A surface that mixes arginines, carboxylates and aromatic rings poses an awkward chemical problem. A binder has to strip water from charged groups, offer them partners in return, and still fit against the nonpolar side chains nearby. That was the problem at this site on a STAS domain-containing protein from Cyanophyceae, and the binder was a nanobody of 115 residues. All the structures and binding changes here came from computation, and none from experiment.

The target sequence: MNILLRPQRNLDIKGASLLQQKILNLMPIPEHSVWVIDLIEVNTIDHFGLTALVAIRKVARQHQCRLFLLNMKPSVRSMLEITELDLEFDEIDSLEYAFDAKIHLVLC

The starting nanobody: QVQLQESGGGLVQPGGSLRLSCAASGSIFSLNSMGWYRQPPGKQREWVATIYNNGRIIYADSVKGRFAISRDNAKNTVYLQMNDLKPEDTAVYYCNADSPDSRSWGQGTQVTVSS

Computed backbone of the complex, before any changes:
């Protein structure tokens, strides 16, 4: 099962908490699933959001799942680069790279 | 710490083939996967292929059917067989190794596809 998670707000303490809670409510997710976090509505990310992304990537890896980021805005990308996390996450250009199976959209 | 050493890059004509190798050493027992990435000139590093510890393989759509990732567990080496190469495959190719807590990279190997 492949999932697309779309946060509806910036990834601060509240946005990060909502994203993490939604993922917990979806567990267990089948091994070898693709997780996509769609950042199209995210204009800013702070240290709470960065910590949440790192934790989510760890959970995905523990379940043999792959995490991709999608639609990252320049402001978010710059924050990842400044904190040296840009190489810790994989980015895709479109959902075509993740579509071998049906993707389930989850709004956060 | 996992140490990664790539080899096999070079200059090749369109339609040609190359085989990249990545030897892993150090603390390899906690790895979940190894994989290949590439960075085309002036572009961001992009994912190419991943092989998990259980042997499962996934590819980026742009390379499916042309590239094949494989692993030799006895040598702790991962390979990328690249066939039907195109000019857009020109990039520095990086090997990576993932654990739940960290990601390790090799130094990269240049692949140039030009007539």
């Amino acid at each position: 099962m492949n999932i697309l998670l779309r946060p509806q707000r910036n990834l601060d303490i509240k946005g990060a908490s909502l994203l993490q809670q939604k993922i917990l409510n979806l567990m267990p997710i089948p091994e070898h699933s693709v997780w996509v976090i769609d950042l199209i509505e995210v204009n800013t990310i702070d240290h709470f959001g960065l910590t949440a992304l790192v934790a989510i990537r760890k959970v995905a890896r523990q379940h043999q799942c792959r995490l991709f980021l999608l639609n990252m805005k320049p402001s978010v990308r710059s924050m990842l680069e400044i904190t040296e996390l840009d190489l810790e996450f994989d980015e895709i250009d479109s959902l075509e790279y993740a579509f071998d199976a049906k993707i389930h959209l989850v709004l956060c | 710490q996992v140490q990664l050493q790539e080899s096999g890059g070079g200059l090749v004509q369109p339609g040609g083939s190359l085989r990249l190798s990545c030897a892993a050493s150090g603390s390899i027992f906690s790895l979940n996967s190894m994989g290949w990435y590439r960075q085309p000139p002036g572009k961001q590093r992009e994912w190419v292929a991943t092989i998990y510890n259980n042997g499962r393989i996934i590819y980026a759509d742009s390379v499916k059917g042309r590239f094949a990732i494989s692993r030799d567990n006895a040598k702790n080496t991962v390979y990328l067989q690249m066939n039907d190469l195109k000019p857009e495959d020109t990039a520095v190719y990086y090997c990576n190794a993932d654990s739940p807590d960290s990601r390790s990279w090799g130094q990269g190997t240049q692949v140039t596809v030009s007539s």

Numbering runs sequentially along each chain, without an antibody scheme, and mutations always belong to the binder. At the outset, the binder's CDR3 lay against target R61, its CDR2 sat by target H32 and Q64, and its framework reached target R66, F68 and D90. A script chose the mutations, and each candidate was compared with the parent sequence, meaning the best design up to that point.

## Candidate 1: P100A/S102A

Both mutations fell in CDR3, where P100 rested against target Q62 and the backbone of S102 hydrogen-bonded to target R61. The candidate came out behind in the prediction. It had no reliable pose, so contacts could not explain why. Alanine keeps a backbone's bonding groups, but losing the proline ring or the serine hydroxyl may have changed the loop's shape.

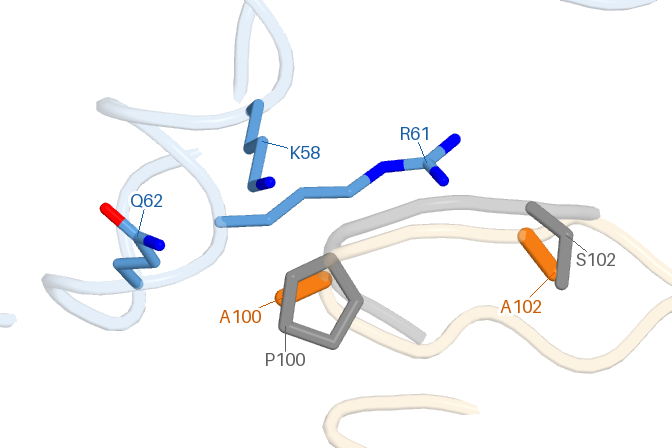
P100A/S102A near target K58, R61 and Q62, with old side chains in gray, new ones in orange and target residues in blue. Throughout, dashed lines are the polar contacts of just the one model drawn; only those that persist from model to model count as bonds in the text.

## Candidate 2: I58D/D98Y

I58, in CDR2, lay against target R66, while D98, in CDR3, made a salt bridge with target R61. By the model, this candidate was far less likely to bind, and its placement was uncertain. Tyrosine cannot form that salt bridge, and aspartate gives up isoleucine's nonpolar surface, so either could have been costly.

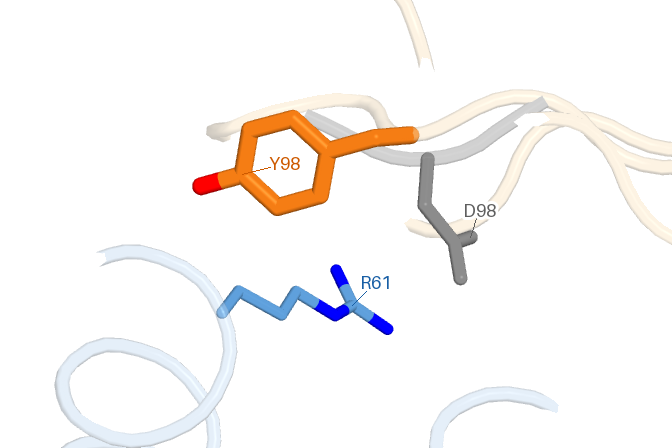
D98Y overlaid on the parent pose beside target R61.

## Candidate 3: S99R/P100F

The backbone of S99 hydrogen-bonded to target R61, and its neighbor P100 touched target Q62. Predicted binding was much worse, with no dependable complex to inspect. Plausibly, the pair put too much bulk into the loop, or the added positive charge was unwelcome near the target's arginine.

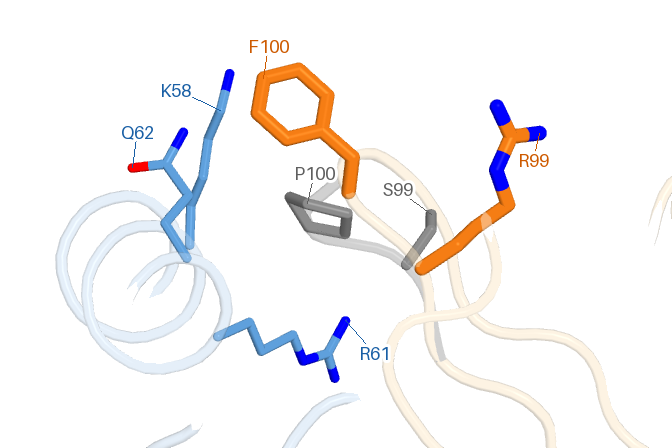
S99R/P100F overlaid on the parent pose near target K58, R61 and Q62.

## Candidate 4: D101A/S102W

D101 formed a salt bridge with target K58, and S102 bonded through its backbone to target R61. These mutations were expected to hurt badly. The model settled on no clear arrangement, leaving both the lost charge and the large indole ring as possible causes.

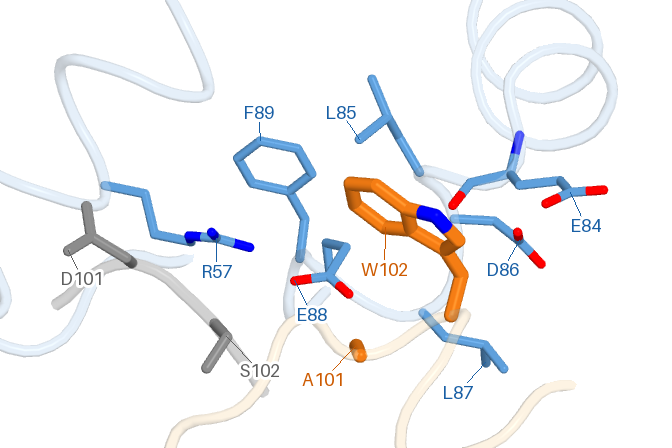
D101A/S102W overlaid on the parent pose near target R57, L87 and E88.

## Candidate 5: S102I/R103K

Next to S102 and its bond to target R61, the binder's R103 paired with target D90 and touched E88, while sitting close to the like charges of target R61 and R66. The candidate was far inferior by the score and lacked a trustworthy pose. Lysine preserves the charge but not arginine's hydrogen-bonding geometry, and branched isoleucine may have strained the loop.

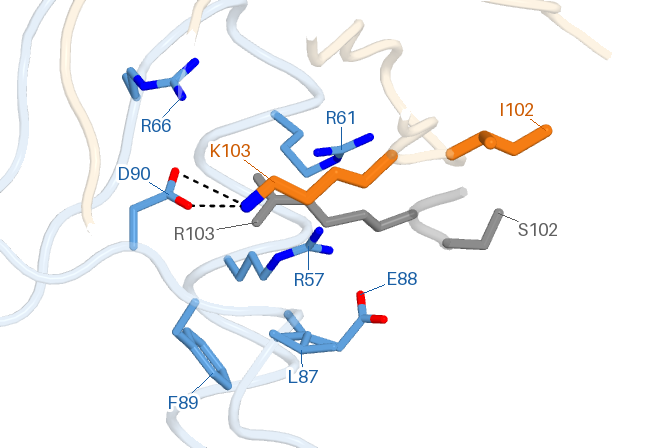
S102I/R103K with target R61, R66, E88 and D90.

## Candidate 6: P100E/S102G

Here the mutations replaced P100, which touched target Q62, and S102, a backbone partner of target R61. The prediction put the candidate far behind, without a convincing placement. An acid might seem suited to this basic helix, but removing proline while adding glycine could have left CDR3 too flexible.

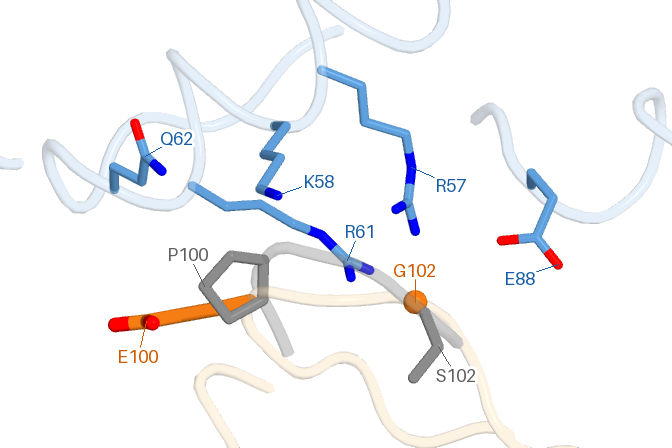
P100E/S102G near target K58, R61 and Q62.

## Candidate 7: T50S/D98Q

T50, in CDR2, hydrogen-bonded to target R66, and D98 paired with target R61. The model judged binding much less likely and could not position the nanobody with confidence. Serine keeps a hydroxyl whereas glutamine drops the charge, which made position 98 the stronger suspect, though neither mutation was tested alone.

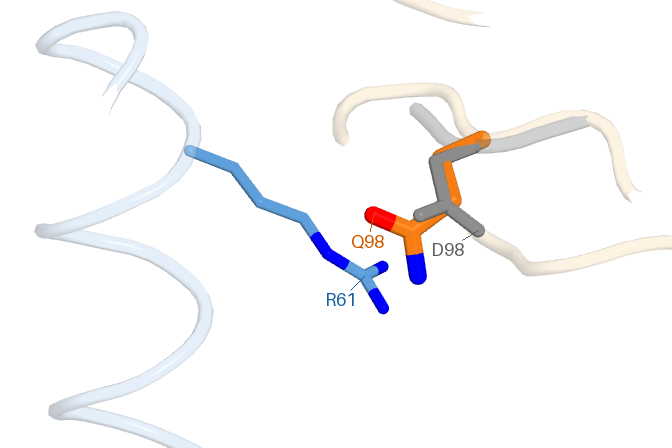
D98Q overlaid on the parent pose beside target R61.

## Candidate 8: D101L/S102D

This pair moved an acid one step along CDR3, from D101, the partner of target K58, to S102, whose backbone met target R61. It was predicted to bind far worse. No reliable structure emerged, but preserving the loop's net charge had evidently not been enough.

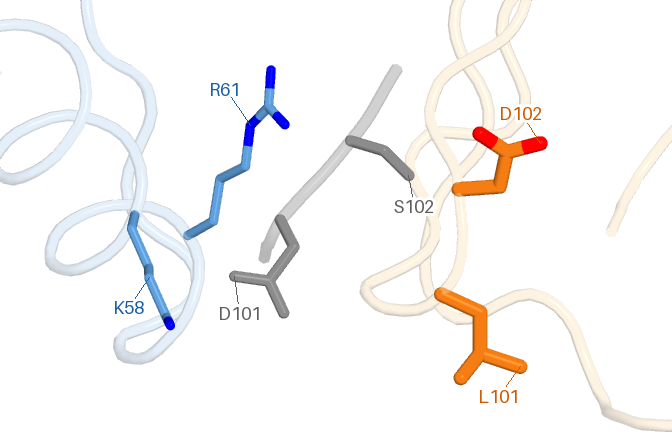
D101L/S102D overlaid on the parent pose near target K58 and R61.

## Candidate 9: Y52H/D98E

Y52, in CDR2, leaned on target Q64, and D98 held the salt bridge to target R61. This candidate fell far behind in the prediction, and its pose was unresolved. Since glutamate retains the charge, the smaller, more polar ring at 52 was a possible cause, although the acid's extra length could not be excluded. The starting design remained the parent sequence.

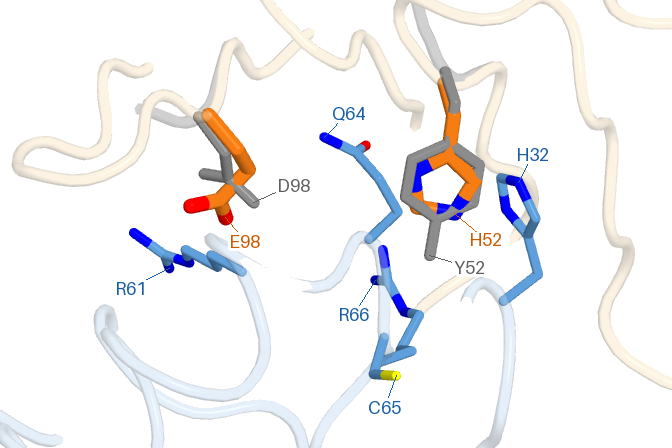
Y52H/D98E with target H32, R61, Q64 and R66.

## Candidate 10: Y52F/R56K

Both mutations were in CDR2, where Y52 contacted target Q64 and R56 lay against target H32. The candidate was predicted to bind better, and it became the parent sequence.

F52 now sat against target H32 and R66, and K56 hydrogen-bonded to the backbone of target H32. Elsewhere, binder S33 bonded to target R66, binder Q44 bonded to target E81, and binder W47 reached target I92. Without its hydroxyl, the ring may have settled more easily between the histidine and arginine, though the two mutations shared the credit.

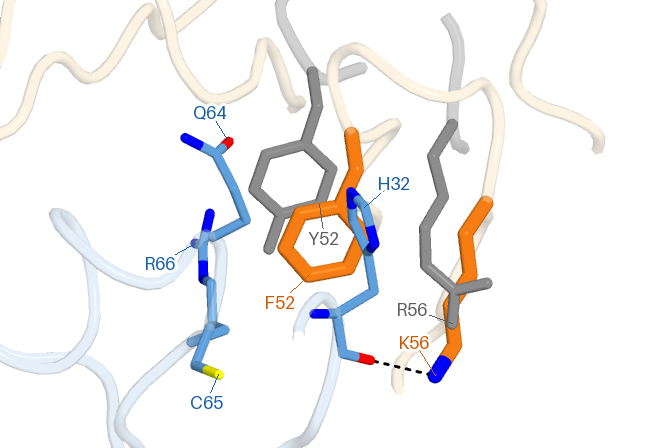
Y52F/R56K with target H32, Q64 and R66.

## Candidate 11: N32Q/D101G

The binder's N32, in CDR1, hydrogen-bonded to target Q64 and the backbone of target R61, while D101 paired with target K58. The mutations were expected to hurt greatly, and no credible pose was found. A longer amide may have overshot its partners, or glycine may have loosened CDR3 while removing its link to the lysine.

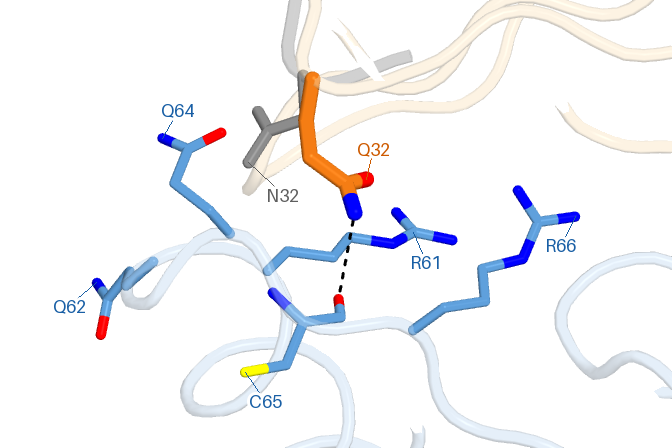
N32Q near target R61, Q62 and Q64.

## Candidate 12: S33P/F52A

The binder's S33, in CDR1, hydrogen-bonded to target R66, and F52 lay against target H32 and R66. By the score, the candidate was inferior. P33 only grazed target R66, A52 scarcely reached target H32, and hydrogen bonds from binder N32, Y37 and N53 disappeared. Removing both a hydroxyl and a ring probably left this patch poorly supported.

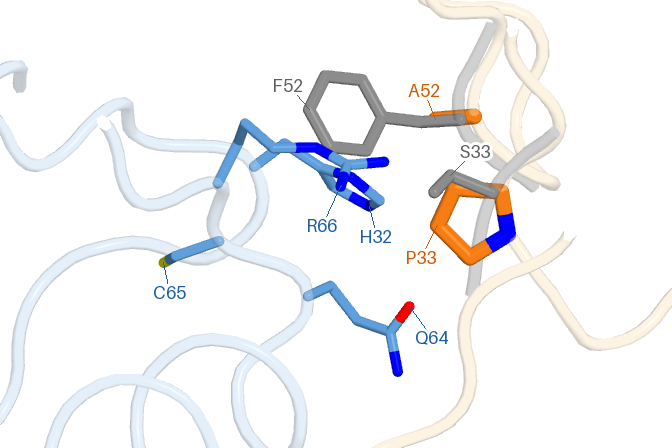
S33P/F52A with target H32, Q64 and R66.

## Candidate 13: N53D/I58Q

In CDR2, N53 hydrogen-bonded to target Q64, and I58 by now nestled against target F68 and F99. The model rated this candidate less likely to bind. D53 kept the bond to target Q64, but Q58 left the phenylalanines and bonded to the backbone of target H32, while binder W47 lost touch with target I92. The new hydrogen bond probably did not repay the lost nonpolar packing.

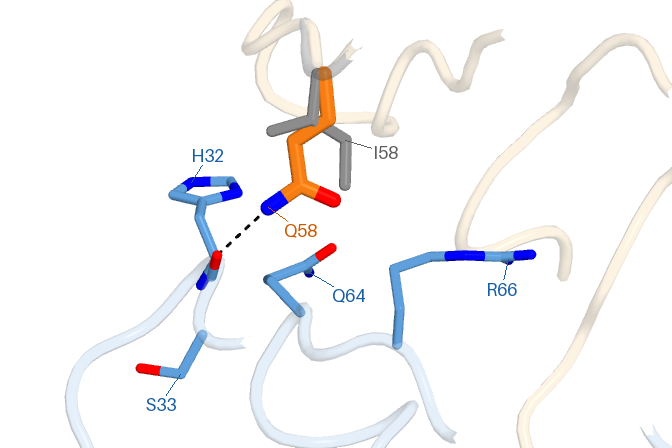
I58Q near target H32, S33 and R66, with the parent overlaid on the new pose.

## Candidate 14: D98W/R103N

In this parent sequence, D98 formed salt bridges with target R61 and R66, and R103 bonded to target D90 and the backbone of L87. Predicted binding dropped steeply. The pose was too uncertain to read, but the pair had removed charged partners for both basic and acidic target residues, which could have outweighed any relief from repulsion at 103.

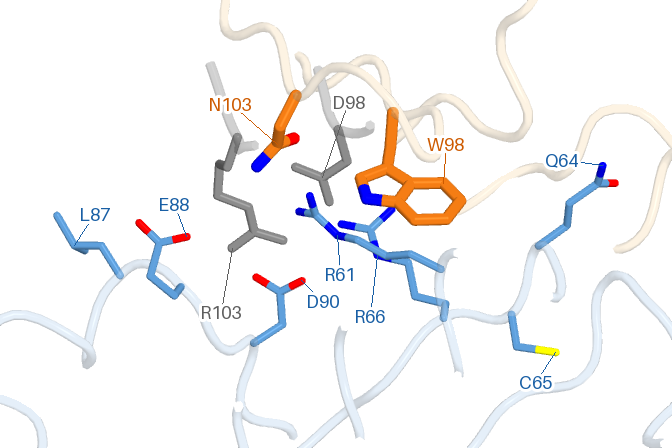
D98W/R103N with target R61, R66, L87 and D90.

## Candidate 15: N54S/D98W

N54, in CDR2, touched and hydrogen-bonded to target H32, while D98 bridged to target R61 and R66. The candidate came out far behind in the prediction, again without a reliable placement. Tryptophan at 98 had now fared poorly with different partners, suggesting that an aromatic ring could not stand in for the acid.

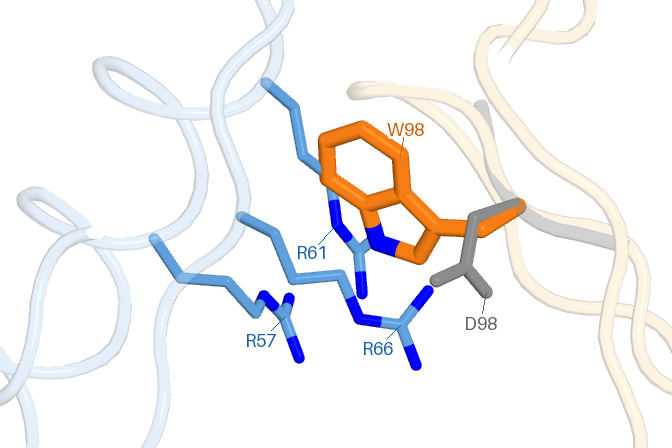
D98W overlaid on the parent pose near target R57, R61 and R66.

## Candidate 16: D98E/P100A

D98 paired with target R61 and R66, whereas P100 now only brushed target K58, R61 and Q62. Together the mutations were expected to help, and both were carried forward.

E98 kept the salt bridge to target R61 alone, and the backbone of A100 gained a hydrogen bond to that arginine. Binder I58 also reached target V34. Replacing proline may have let the loop present its backbone more favorably. Each mutation had appeared in an earlier losing pair, so those losses probably reflected the accompanying mutation or the different parent sequence.

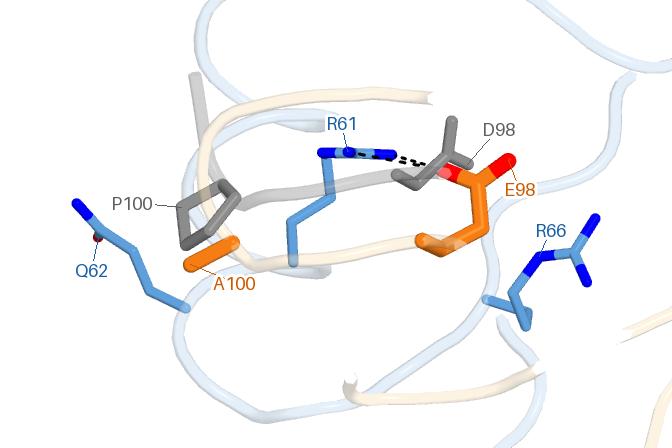
D98E/P100A with target R61, Q62 and R66.

## Candidate 17: N53S/K56R

N53 hydrogen-bonded to target H32 and Q64, and K56 to the backbone of target H32. The model made this candidate more likely to bind, and it became the parent sequence.

S53 preserved the asparagine's bonds. The restored R56 kept the backbone bond and added a hydrogen bond to target N2 and a salt bridge to target D100, which binder K64 gave up. Arginine's broad guanidinium group can serve several partners at once, a plausible advantage here, although the serine's contribution was not separated.

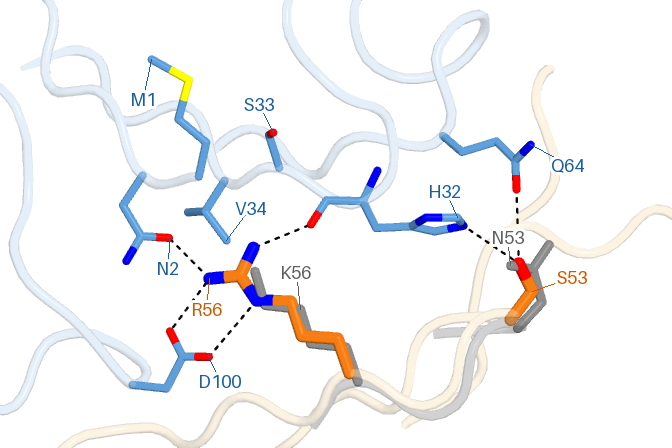
N53S/K56R with target N2, H32, Q64 and D100.

## Candidate 18: F52Y/N54Q

F52 lay against target H32, V34 and R66, and N54 both touched and hydrogen-bonded to target H32. Binding was predicted to be much worse. Y52 and Q54 retained only packing against that histidine, and binder S53 lost its bond to target Q64, although E98 gained a salt bridge to target R66. The added hydroxyl and longer amide may have crowded a closely fitted CDR2.

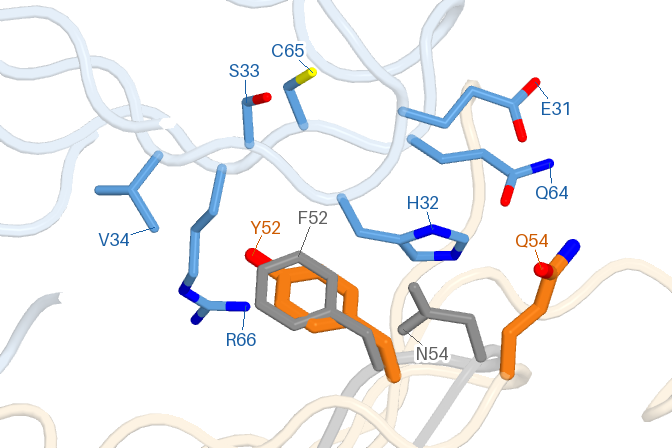
F52Y/N54Q with target H32, V34, Q64 and R66.

## Candidate 19: N54Q/D101Y

N54 held its hydrogen bond to target H32, while D101 by now made only glancing contact with target R61. The candidate was far inferior by the score. The nanobody shifted, neither new residue kept a stable contact, and binder S53, R56 and D61 lost bonds to target Q64, D100 and Y97, respectively. As in the previous candidate, glutamine at 54 lacked the histidine bond, suggesting that side-chain length mattered.

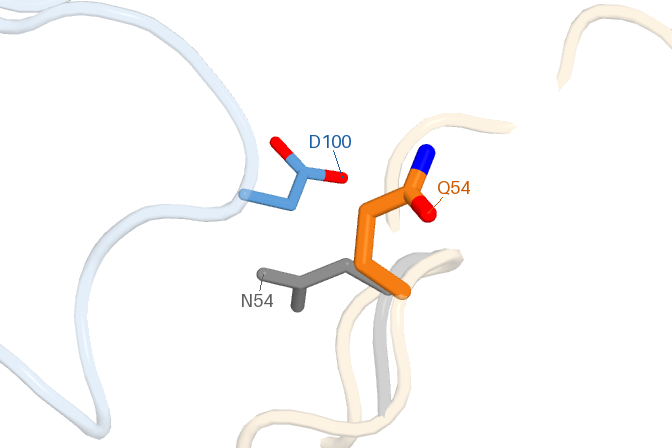
N54Q with target D100, with the parent overlaid on the new pose.

## What the target asked of a binder

The best design was candidate 17, which differed from the start by Y52F/N53S/D98E/P100A. It was predicted to bind far better than the start, with a confidently modelled interface.

Its sequence: QVQLQESGGGLVQPGGSLRLSCAASGSIFSLNSMGWYRQPPGKQREWVATIFSNGRIIYADSVKGRFAISRDNAKNTVYLQMNDLKPEDTAVYYCNAESADSRSWGQGTQVTVSS

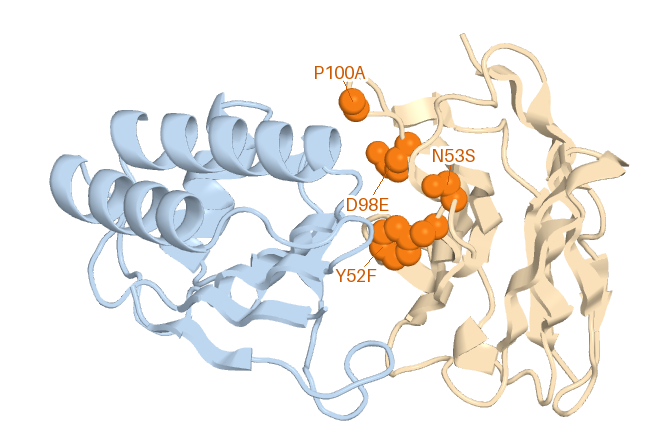
The final complex, with the target in pale blue, the binder in pale orange and side chains that differ from the start as orange spheres.

At target R61, the predictions favored an acid at binder position 98 and backbone hydrogen bonds from S99, A100 and S102, with N32 bonding to the arginine's own backbone. Around target H32, they favored phenylalanine at binder position 52, small polar residues at 53 and 54, and an arginine at 56 that also reached target D100.

The favored design covered the nonpolar patch of target V34, F68, I92 and F99 with binder I58 and W47. Binder Y37, T50 and R103 supplied partners for target R66 and D90, while framework residues D61 and K64 held the loop around target Y97.

The predictions argued against a neutral residue at binder position 98, a polar one at 58, glutamine at 54 and large additions to CDR3. Every candidate that replaced D101 or S102 also fell behind. Because mutations always came in pairs, these preferences remained inferences about a modelled interface.